A binder to the SRPBCC family protein from Skermania faces a surface of mixed chemistry, where aliphatic and aromatic side chains lie beside lysines and a glutamate. Covering nonpolar groups releases ordered water, but covering a charge is costly unless it finds a partner. Every structure here is computed, and every change in binding is a model's assessment of the interface, not a measurement.

Target sequence: MVEIHVVEVTDAPVEIAFDYVANYENFPKFMYGMSALKPTTPDNTRGLGATFEGGMQLGPVHLKSTVETIEYEENKVLAVDSIKGFDVDMKFKFTPVDEHHAEVDAYVTYRLPGGIAGKALGKTIEPFVKIAVKYSTHELKKQIAEQYEQRKAG

Starting minibinder: EEEFEFEVEISPLLKKLLEKVMEGDGDEEVIEEIVDKIVEPLEEAVDEAIENDDDEKLKNVFKAADDVFFLLFIFLRIRERRKRRKKRRKKKR

Folding the sequences together gives this model.
């Protein structure tokens, strides 16, 4: 099991940052290699129990998961756990910094198949996953700021 | 049957380390060397690019990291197939 934690301070109020992440359509915009998420609970695409099928391409590796929102508290936390496919969990925590800034803590946890071959692959993939999560969280910060600017203009 | 030969422009250091992965019985030690000498510096460069808000550097370093991962994964898969062939021959003894 590998746990990755990245922190960014976004240039937007907490409600803007949370709203951006809570909209499943935004994930391919900031998550490197992610394909469009397909809701498998079409009547609930936002909130506890919302379920999505998604894929991610990391170099030559294609990962596919079905994830379920297991933790959802408006403007505070959104977490998803895998229920099918690649074993991955993601959690986003939101903390107000001031009227125009919010801290976003991104947590990514994943597990590879065991054994010696899995251990060698794990040592190879972990630093690339860290880099991908850092890159993606920084892009999230830019996308959130861009949404905030658009809302201020209209 | 086609041989897997590909021409890829990679740094001389990465090329030497990947060749060691293809040859060695010390897979974990070679992988650790690649991580320490190639991937960790790339992670540090990502951190610097983020801190300096240098978008062009960030994209370039990230692409380099993605390319390194791609090549390393391909080489590890080739080596795994070679090990399985050796294992079958040893079982027939």
């Amino acid at each position: 099991m590998v746990e990755i934690h990245v922190v960014e301070v976004t240039d937007a109020p907490v409600e803007i940052a949370f709203d951006y992440v809570a909209n499943y359509e935004n994930f391919p915009k900031f998550m490197y290699g992610m394909s469009a998420l397909k809701p498998t609970t079409p009547d609930n695409t936002r909130g506890l129990g919302a379920t999505f099928e998604g894929g991610m391409q990391l170099g030559p590796v294609h990962l596919k998961s079905t994830v379920e929102t297991i933790e959802y508290e408006e403007n505070k936390v959104l977490a998803v756990d895998s229920i099918k496919g690649f074993d991955v969990d993601m959690k986003f925590k939101f903390t107000p910094v001031d009227e125009h800034h919010a801290e976003v803590d991104a947590y990514v946890t994943y597990r590879l198949p065991g054994g010696i071959a899995g251990k060698a692959l794990g040592k190879t993939i972990e630093p690339f996953v860290k880099i991908a999560v850092k890159y993606s969280t920084h892009e999230l910060k830019k996308q959130i700021a861009e949404q905030y600017e658009q809302r201020k203009a209209g | 049957e086609e041989e897997f030969e590909f021409e890829v422009e990679i740094s001389p250091l990465l090329k030497k380390l990947l060749e060691k992965v293809m040859e060695g019985d010390g897979d974990e030690e070679v992988i650790e060397e690649i991580v320490d000498k190639i991937v960790e510096p790339l992670e540090e460069a990502v951190d610097e690019a983020i801190e300096n808000d240098d978008d062009e550097k960030l994209k370039n370093v990230f692409k380099a990291a993605d390319d390194v991962f791609f090549l390393l994964f391909i080489f590890l898969r080739i080596r795994e197939r070679r090990k399985r062939r050796k294992k079958r021959r040893k079982k027939k003894r």

Each mutant is made from, and compared with, the parent sequence, meaning the best design so far.

The first mutant, F62Y+D66E, alters binder helix 3, where Phe62 lies against the target's Tyr32, Ile131, Ala132 and Tyr135, and Asp66 hydrogen-bonds to that same Tyr32. Predicted binding is essentially unchanged, so the parent stays. Tyr62 keeps the ring's neighbours, while Glu66 trades the hydrogen bond for contact with target Gly59 and Phe128, perhaps an even exchange.

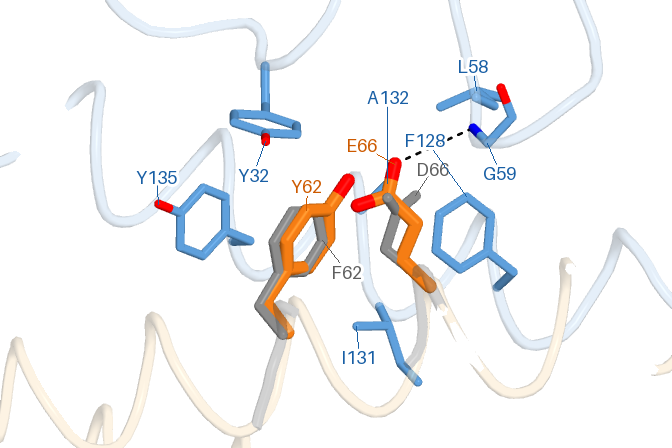
F62Y+D66E, with old side chains gray, new ones orange, and target residues including Tyr32, Phe128 and Tyr135 blue. In every panel, a dashed line is a polar contact in that particular model; the discussion ignores those that don't recur across predictions.

V68I enlarges a helix 3 valine resting on target Phe128. Computed binding holds level. Isoleucine meets the same ring, and its extra carbon finds no new partner.

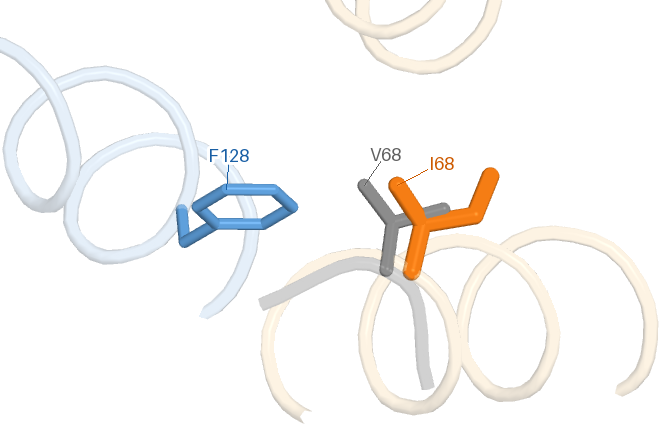
V68I beside target Phe128.

Binder Lys59, in helix 3, only grazes target Tyr135. With K59Y, predicted binding is about the same. The tyrosine is equally peripheral, suggesting that the two rings do not stack usefully.

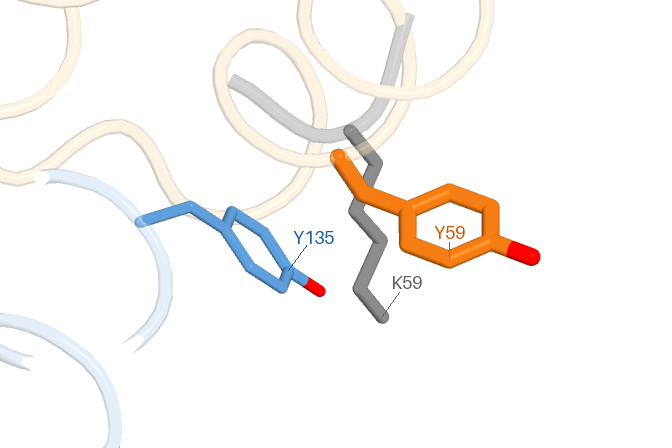
K59Y beside target Tyr135.

E28V+E80D changes a helix 2 glutamate that forms a salt bridge with target Lys123 and a helix 3 glutamate that brushes target Ala117. Computed binding hardly moves. Val28 still touches the lysine and Asp80 has no lasting contact, so the salt bridge seems dispensable.

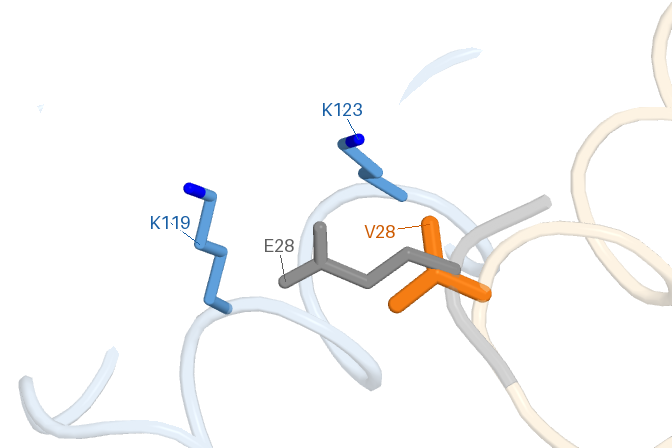
E28V with target Lys119 and Lys123.

D66P+F69I replaces the aspartate bonded to target Tyr32 and a helix 3 ring that contacts target Leu58 through Val61, Ile125 and Phe128. Predicted binding is greatly reduced, and no reliable complex emerges. Proline may disrupt the helix, and isoleucine may not fill the ring's space, but the effects cannot be separated.

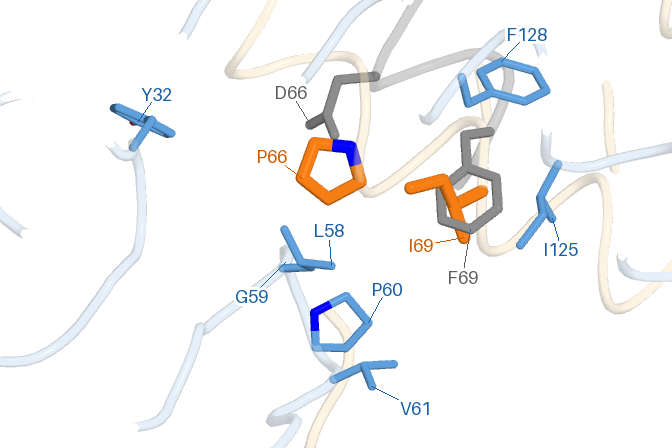
D66P+F69I with target residues including Tyr32, Pro60 and Phe128.

In L58G+D66V, helix 3 loses a leucine lying against target Tyr135 and His138, along with the aspartate bonded to target Tyr32. Computed binding goes up, and this mutant becomes the parent sequence. The binder shifts: Val66 meets target Met56, Gly58 scarcely reaches target Tyr135, and helix 2 brings Ile38 and Leu42 onto target Phe128 and Val46 onto target Tyr135. Some contacts disappear, including the salt bridge from binder Glu43 to target Lys134. Valine plausibly suits the nonpolar methionine, while glycine may leave room to settle; neither is tested alone.

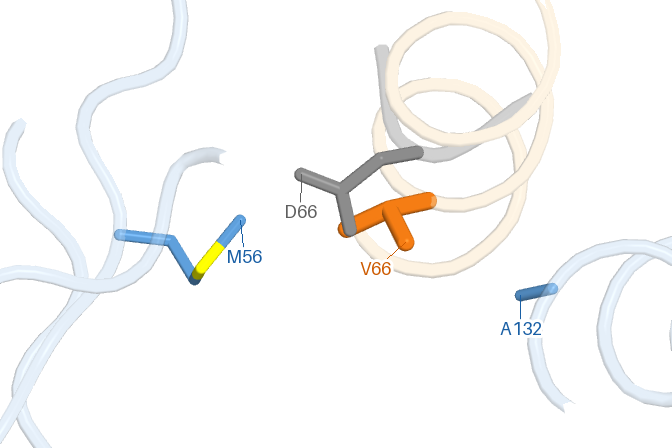
D66V with target Met56 and Ala132, the old binder superimposed on the new pose.

E28R+L76F changes binder Glu28, now just skimming target Ala120, and Leu76 in helix 3, which touches target Pro113 and Leu121. Predicted binding is effectively unchanged, and neither mutation is kept. Arg28 stays marginal, while Phe76 additionally reaches target Ala117 and Gly118. Wider contact need not mean a better fit.

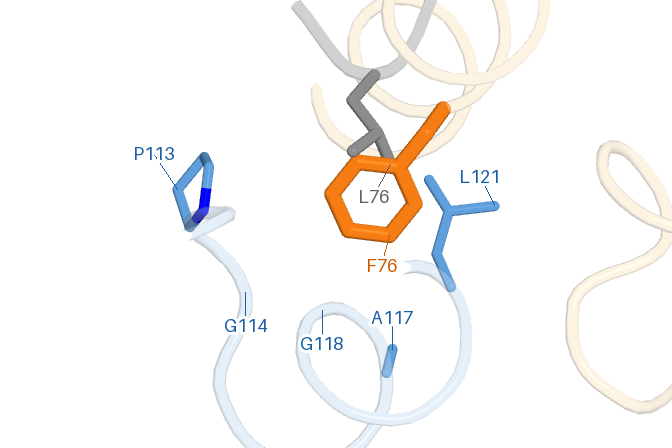
L76F with target Pro113, Gly114, Ala117, Gly118 and Leu121.

V35I lengthens a helix 2 valine seated on target Thr124 and Phe128. Computed binding goes down. Isoleucine has the same partners, so the contacts do not explain the loss, although crowding is possible.

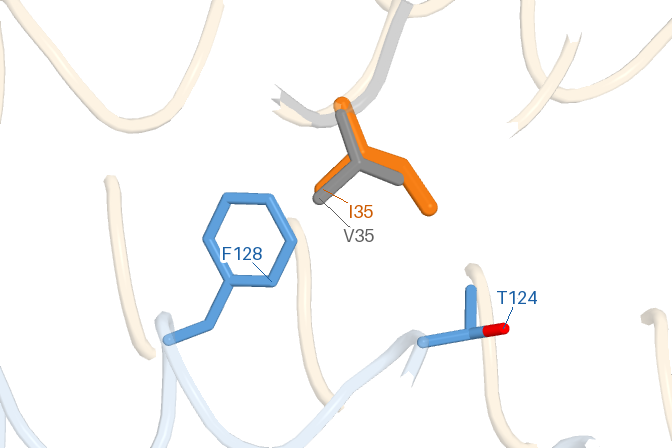
V35I with target Thr124 and Phe128.

I50E+I74V alters two isoleucines, one in helix 2 against target Lys134 and His138, the other in helix 3 against target Leu63. Predicted binding is sharply reduced, and the binder cannot be placed with confidence. Glutamate might have paired with the lysine, but losing nonpolar surface at either position may matter more.

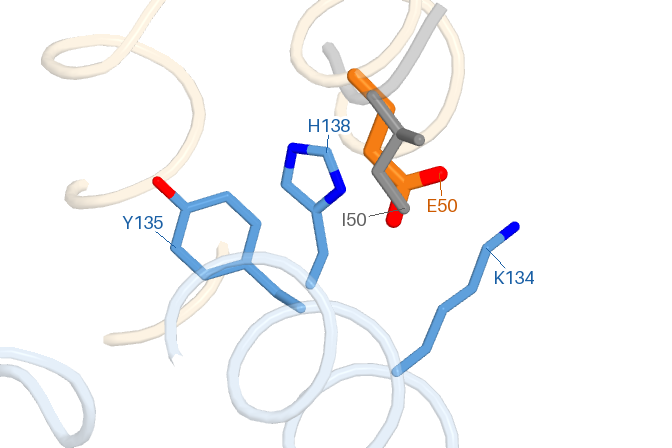
I50E with target Lys134, Tyr135 and His138.

V39K+F75Y replaces a helix 2 valine on target Pro127 and Phe128 and a helix 3 phenylalanine with no consistent partner. Predicted binding is improved, and both mutations are carried forward. Lys39 keeps the valine's contacts, probably through its hydrocarbon stem, and Tyr75 reaches target Leu121. Binder Glu32, Ile50 and Leu76 also gain contact with target Leu121, Tyr135 and Ala117, respectively. Closer seating along the target's helical surface may explain the gain, which belongs to the pair.

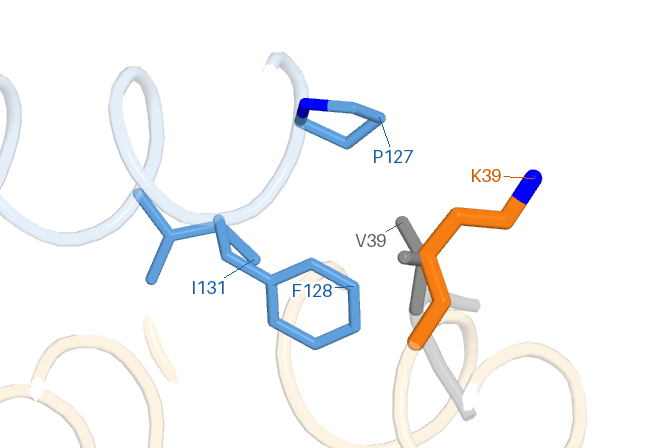
V39K with target Pro127, Phe128 and Ile131.

Binder Phe73, in helix 3, faces the target's loop residues Phe86, Leu112 and Pro113. With F73I, computed binding goes up, giving a new parent sequence. Ile73 gives up Leu112 but retains the others, and binder Arg77 now lies against target Phe86. The smaller, still hydrophobic side chain probably lets its neighbour approach the loop.

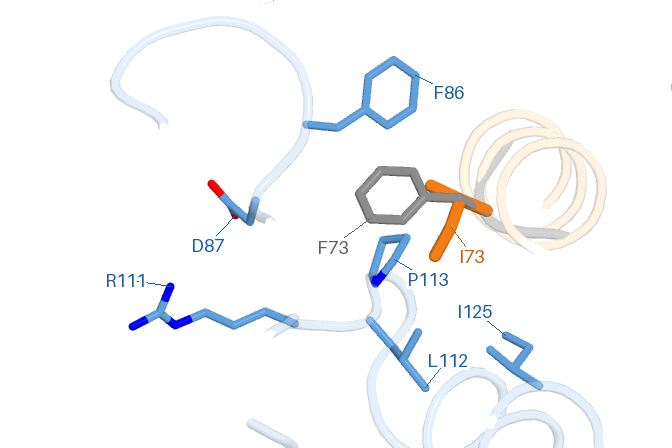
F73I with target residues including Phe86, Leu112 and Pro113.

D53E+V68F extends a binder loop aspartate paired with target Lys142 and enlarges the valine on target Phe128. Predicted binding is reduced. Glu53 keeps the salt bridge and adds a hydrogen bond to target His138, and binder Phe68 and Leu72 both touch target Phe128. However, binder Lys39 loses that ring and binder Glu32 leaves target Leu121, suggesting that the added bulk displaces helix 2.

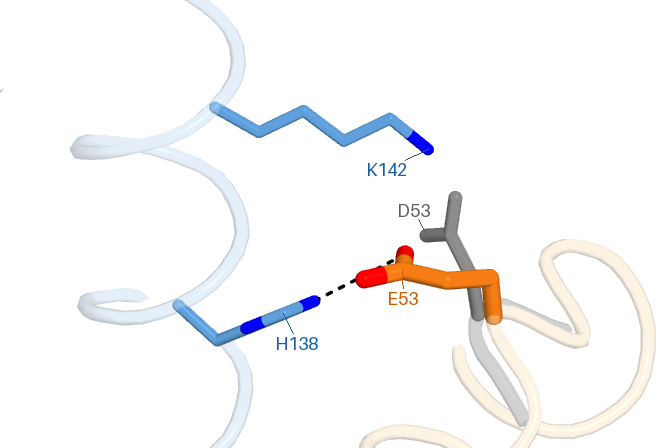
D53E with target His138 and Lys142.

F62L+A65S changes the ring now surrounded by target Met31, Tyr32, Ala132, Tyr135 and Ser136, and a helix 3 alanine against target Phe128, Ile131 and Ala132. Computed binding goes down. Leu62 no longer reaches target Ser136, and Ser65 puts a hydroxyl among the same nonpolar neighbours. Either poorer filling or a buried polar group could be responsible.

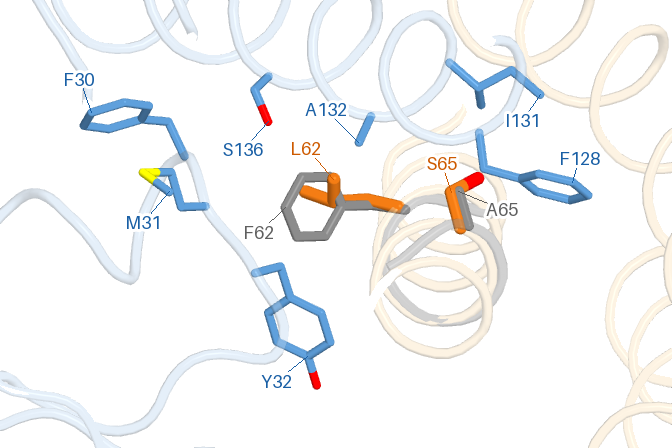
F62L+A65S with target residues including Tyr32, Phe128, Ala132 and Ser136.

In helix 3, Asp55 pairs with target Lys142 while lying near the like charge of target Glu139, and Phe69 now nestles among target Val88, Tyr110, Ile125 and Val129. With D55N+F69M, predicted binding is greatly reduced. Asn55 exchanges the salt bridge for a hydrogen bond to target Tyr135, and Met69 loses target Val88 and Tyr110. A flexible chain may fill this pocket less well than a ring, though the lost charge could also contribute.

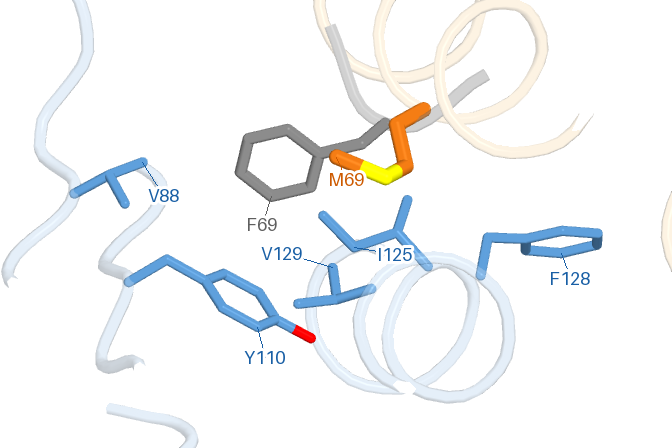
F69M with target Val88, Tyr110, Ile125, Phe128 and Val129.

F62M+E80Q replaces the ring beside target Tyr32 and Tyr135 and a glutamate that grazes target Gly114. Computed binding goes down steeply. Gln80 settles against the glycine, but Met62 loses target Met31 and Ser136, and binder Lys63 loses its hydrogen bond to the backbone of target Gln57. Removing the ring is the likelier cause, although it is not isolated.

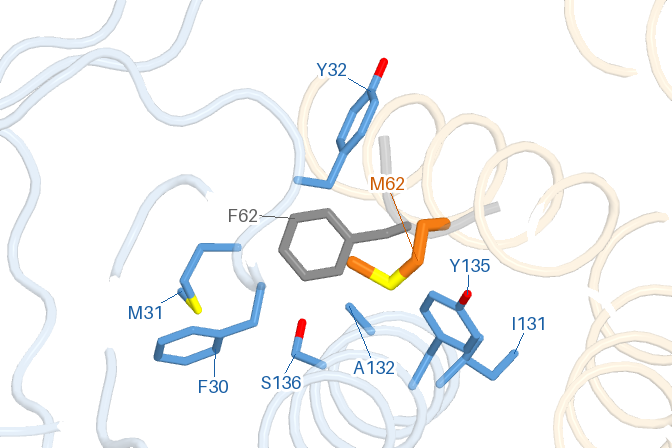
F62M with target residues including Met31, Tyr32, Tyr135 and Ser136.

D53K reverses the charge of the loop aspartate paired with target Lys142. Predicted binding is practically unchanged, and the parent is retained. Lys53 makes no persistent contact, while binder Val46 gains target Lys134. This salt bridge apparently adds little, perhaps because binder Asp55 also pairs with that lysine at position 142.

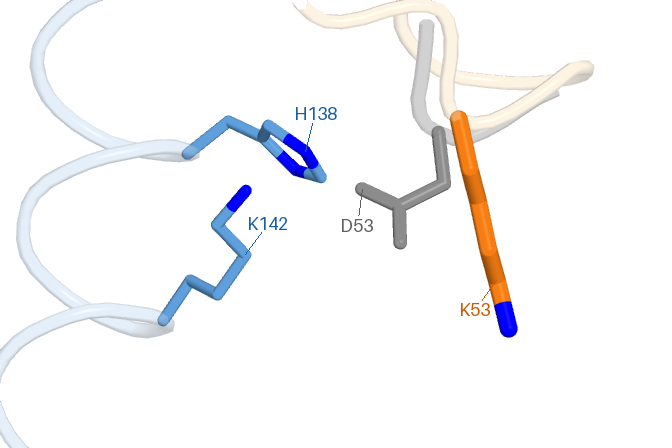
D53K with target His138 and Lys142.

A49M+Y75S enlarges a helix 2 alanine with no regular target contact and shrinks the tyrosine on target Leu121. Computed binding drops a long way. Neither new residue holds a contact, and binder Glu32, Phe62 and Lys63 lose their links to target Leu121, Ser136 and Gln57, respectively. Uncovering the leucine is a plausible cause, but Met49 might also disturb the binder's own packing.

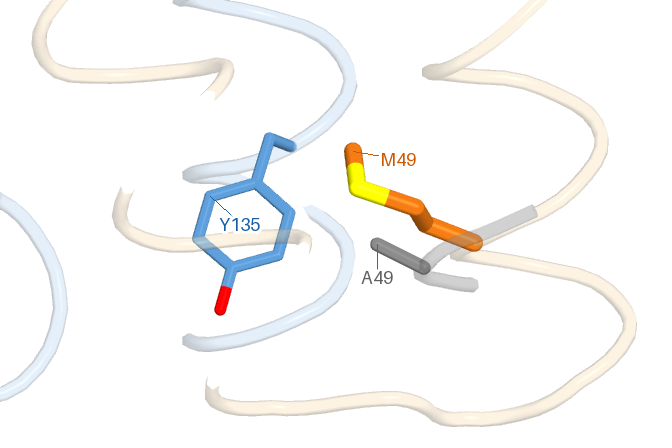
A49M beside target Tyr135.

The best design overall carries V39K+L58G+D66V+F73I+F75Y. Its predicted binding is greatly improved over the start, and its interface is modelled with confidence.

Final sequence: EEEFEFEVEISPLLKKLLEKVMEGDGDEEVIEEIVDKIKEPLEEAVDEAIENDDDEKGKNVFKAAVDVFFLLIIYLRIRERRKRRKKRRKKKR

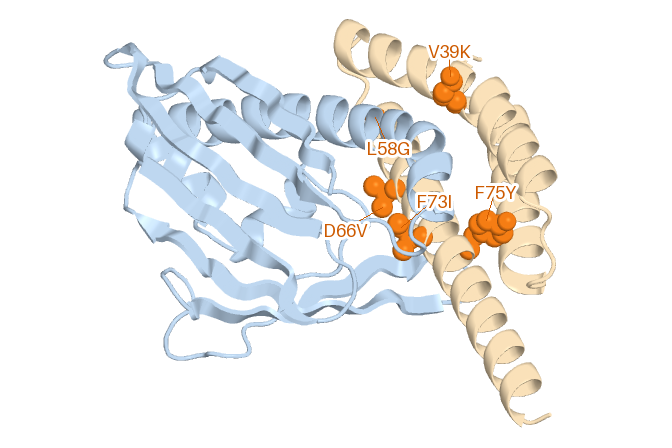
The final complex, with the target pale blue, the binder pale orange, and side chains that differ from the start as orange spheres.

The predictions favor two binder helices presenting a largely nonpolar face. On helix 3, they favor an aromatic ring at 62 beside target Tyr32 and Tyr135, phenylalanine at 69 against target Val88 and Tyr110, and tyrosine at 75 over target Leu121, together with small residues at 58 and 65 and valine at 66 against target Met56. These preferences are inferred from paired mutations. Single mutations show more directly that isoleucine is preferred to phenylalanine at 73, by target Phe86, and valine to isoleucine at 35. Helix 2 contributes hydrocarbon from positions 35, 38, 39 and 42 around target Phe128, and from 46 and 50 along target Tyr135.

Charges at binder positions 28 and 53 appear negotiable, whereas Asp55 is safer retained. The predictions argue against proline within helix 3, polar replacements at 50 or 65, a large ring at 68, and nonaromatic residues at 62, 69 or 75.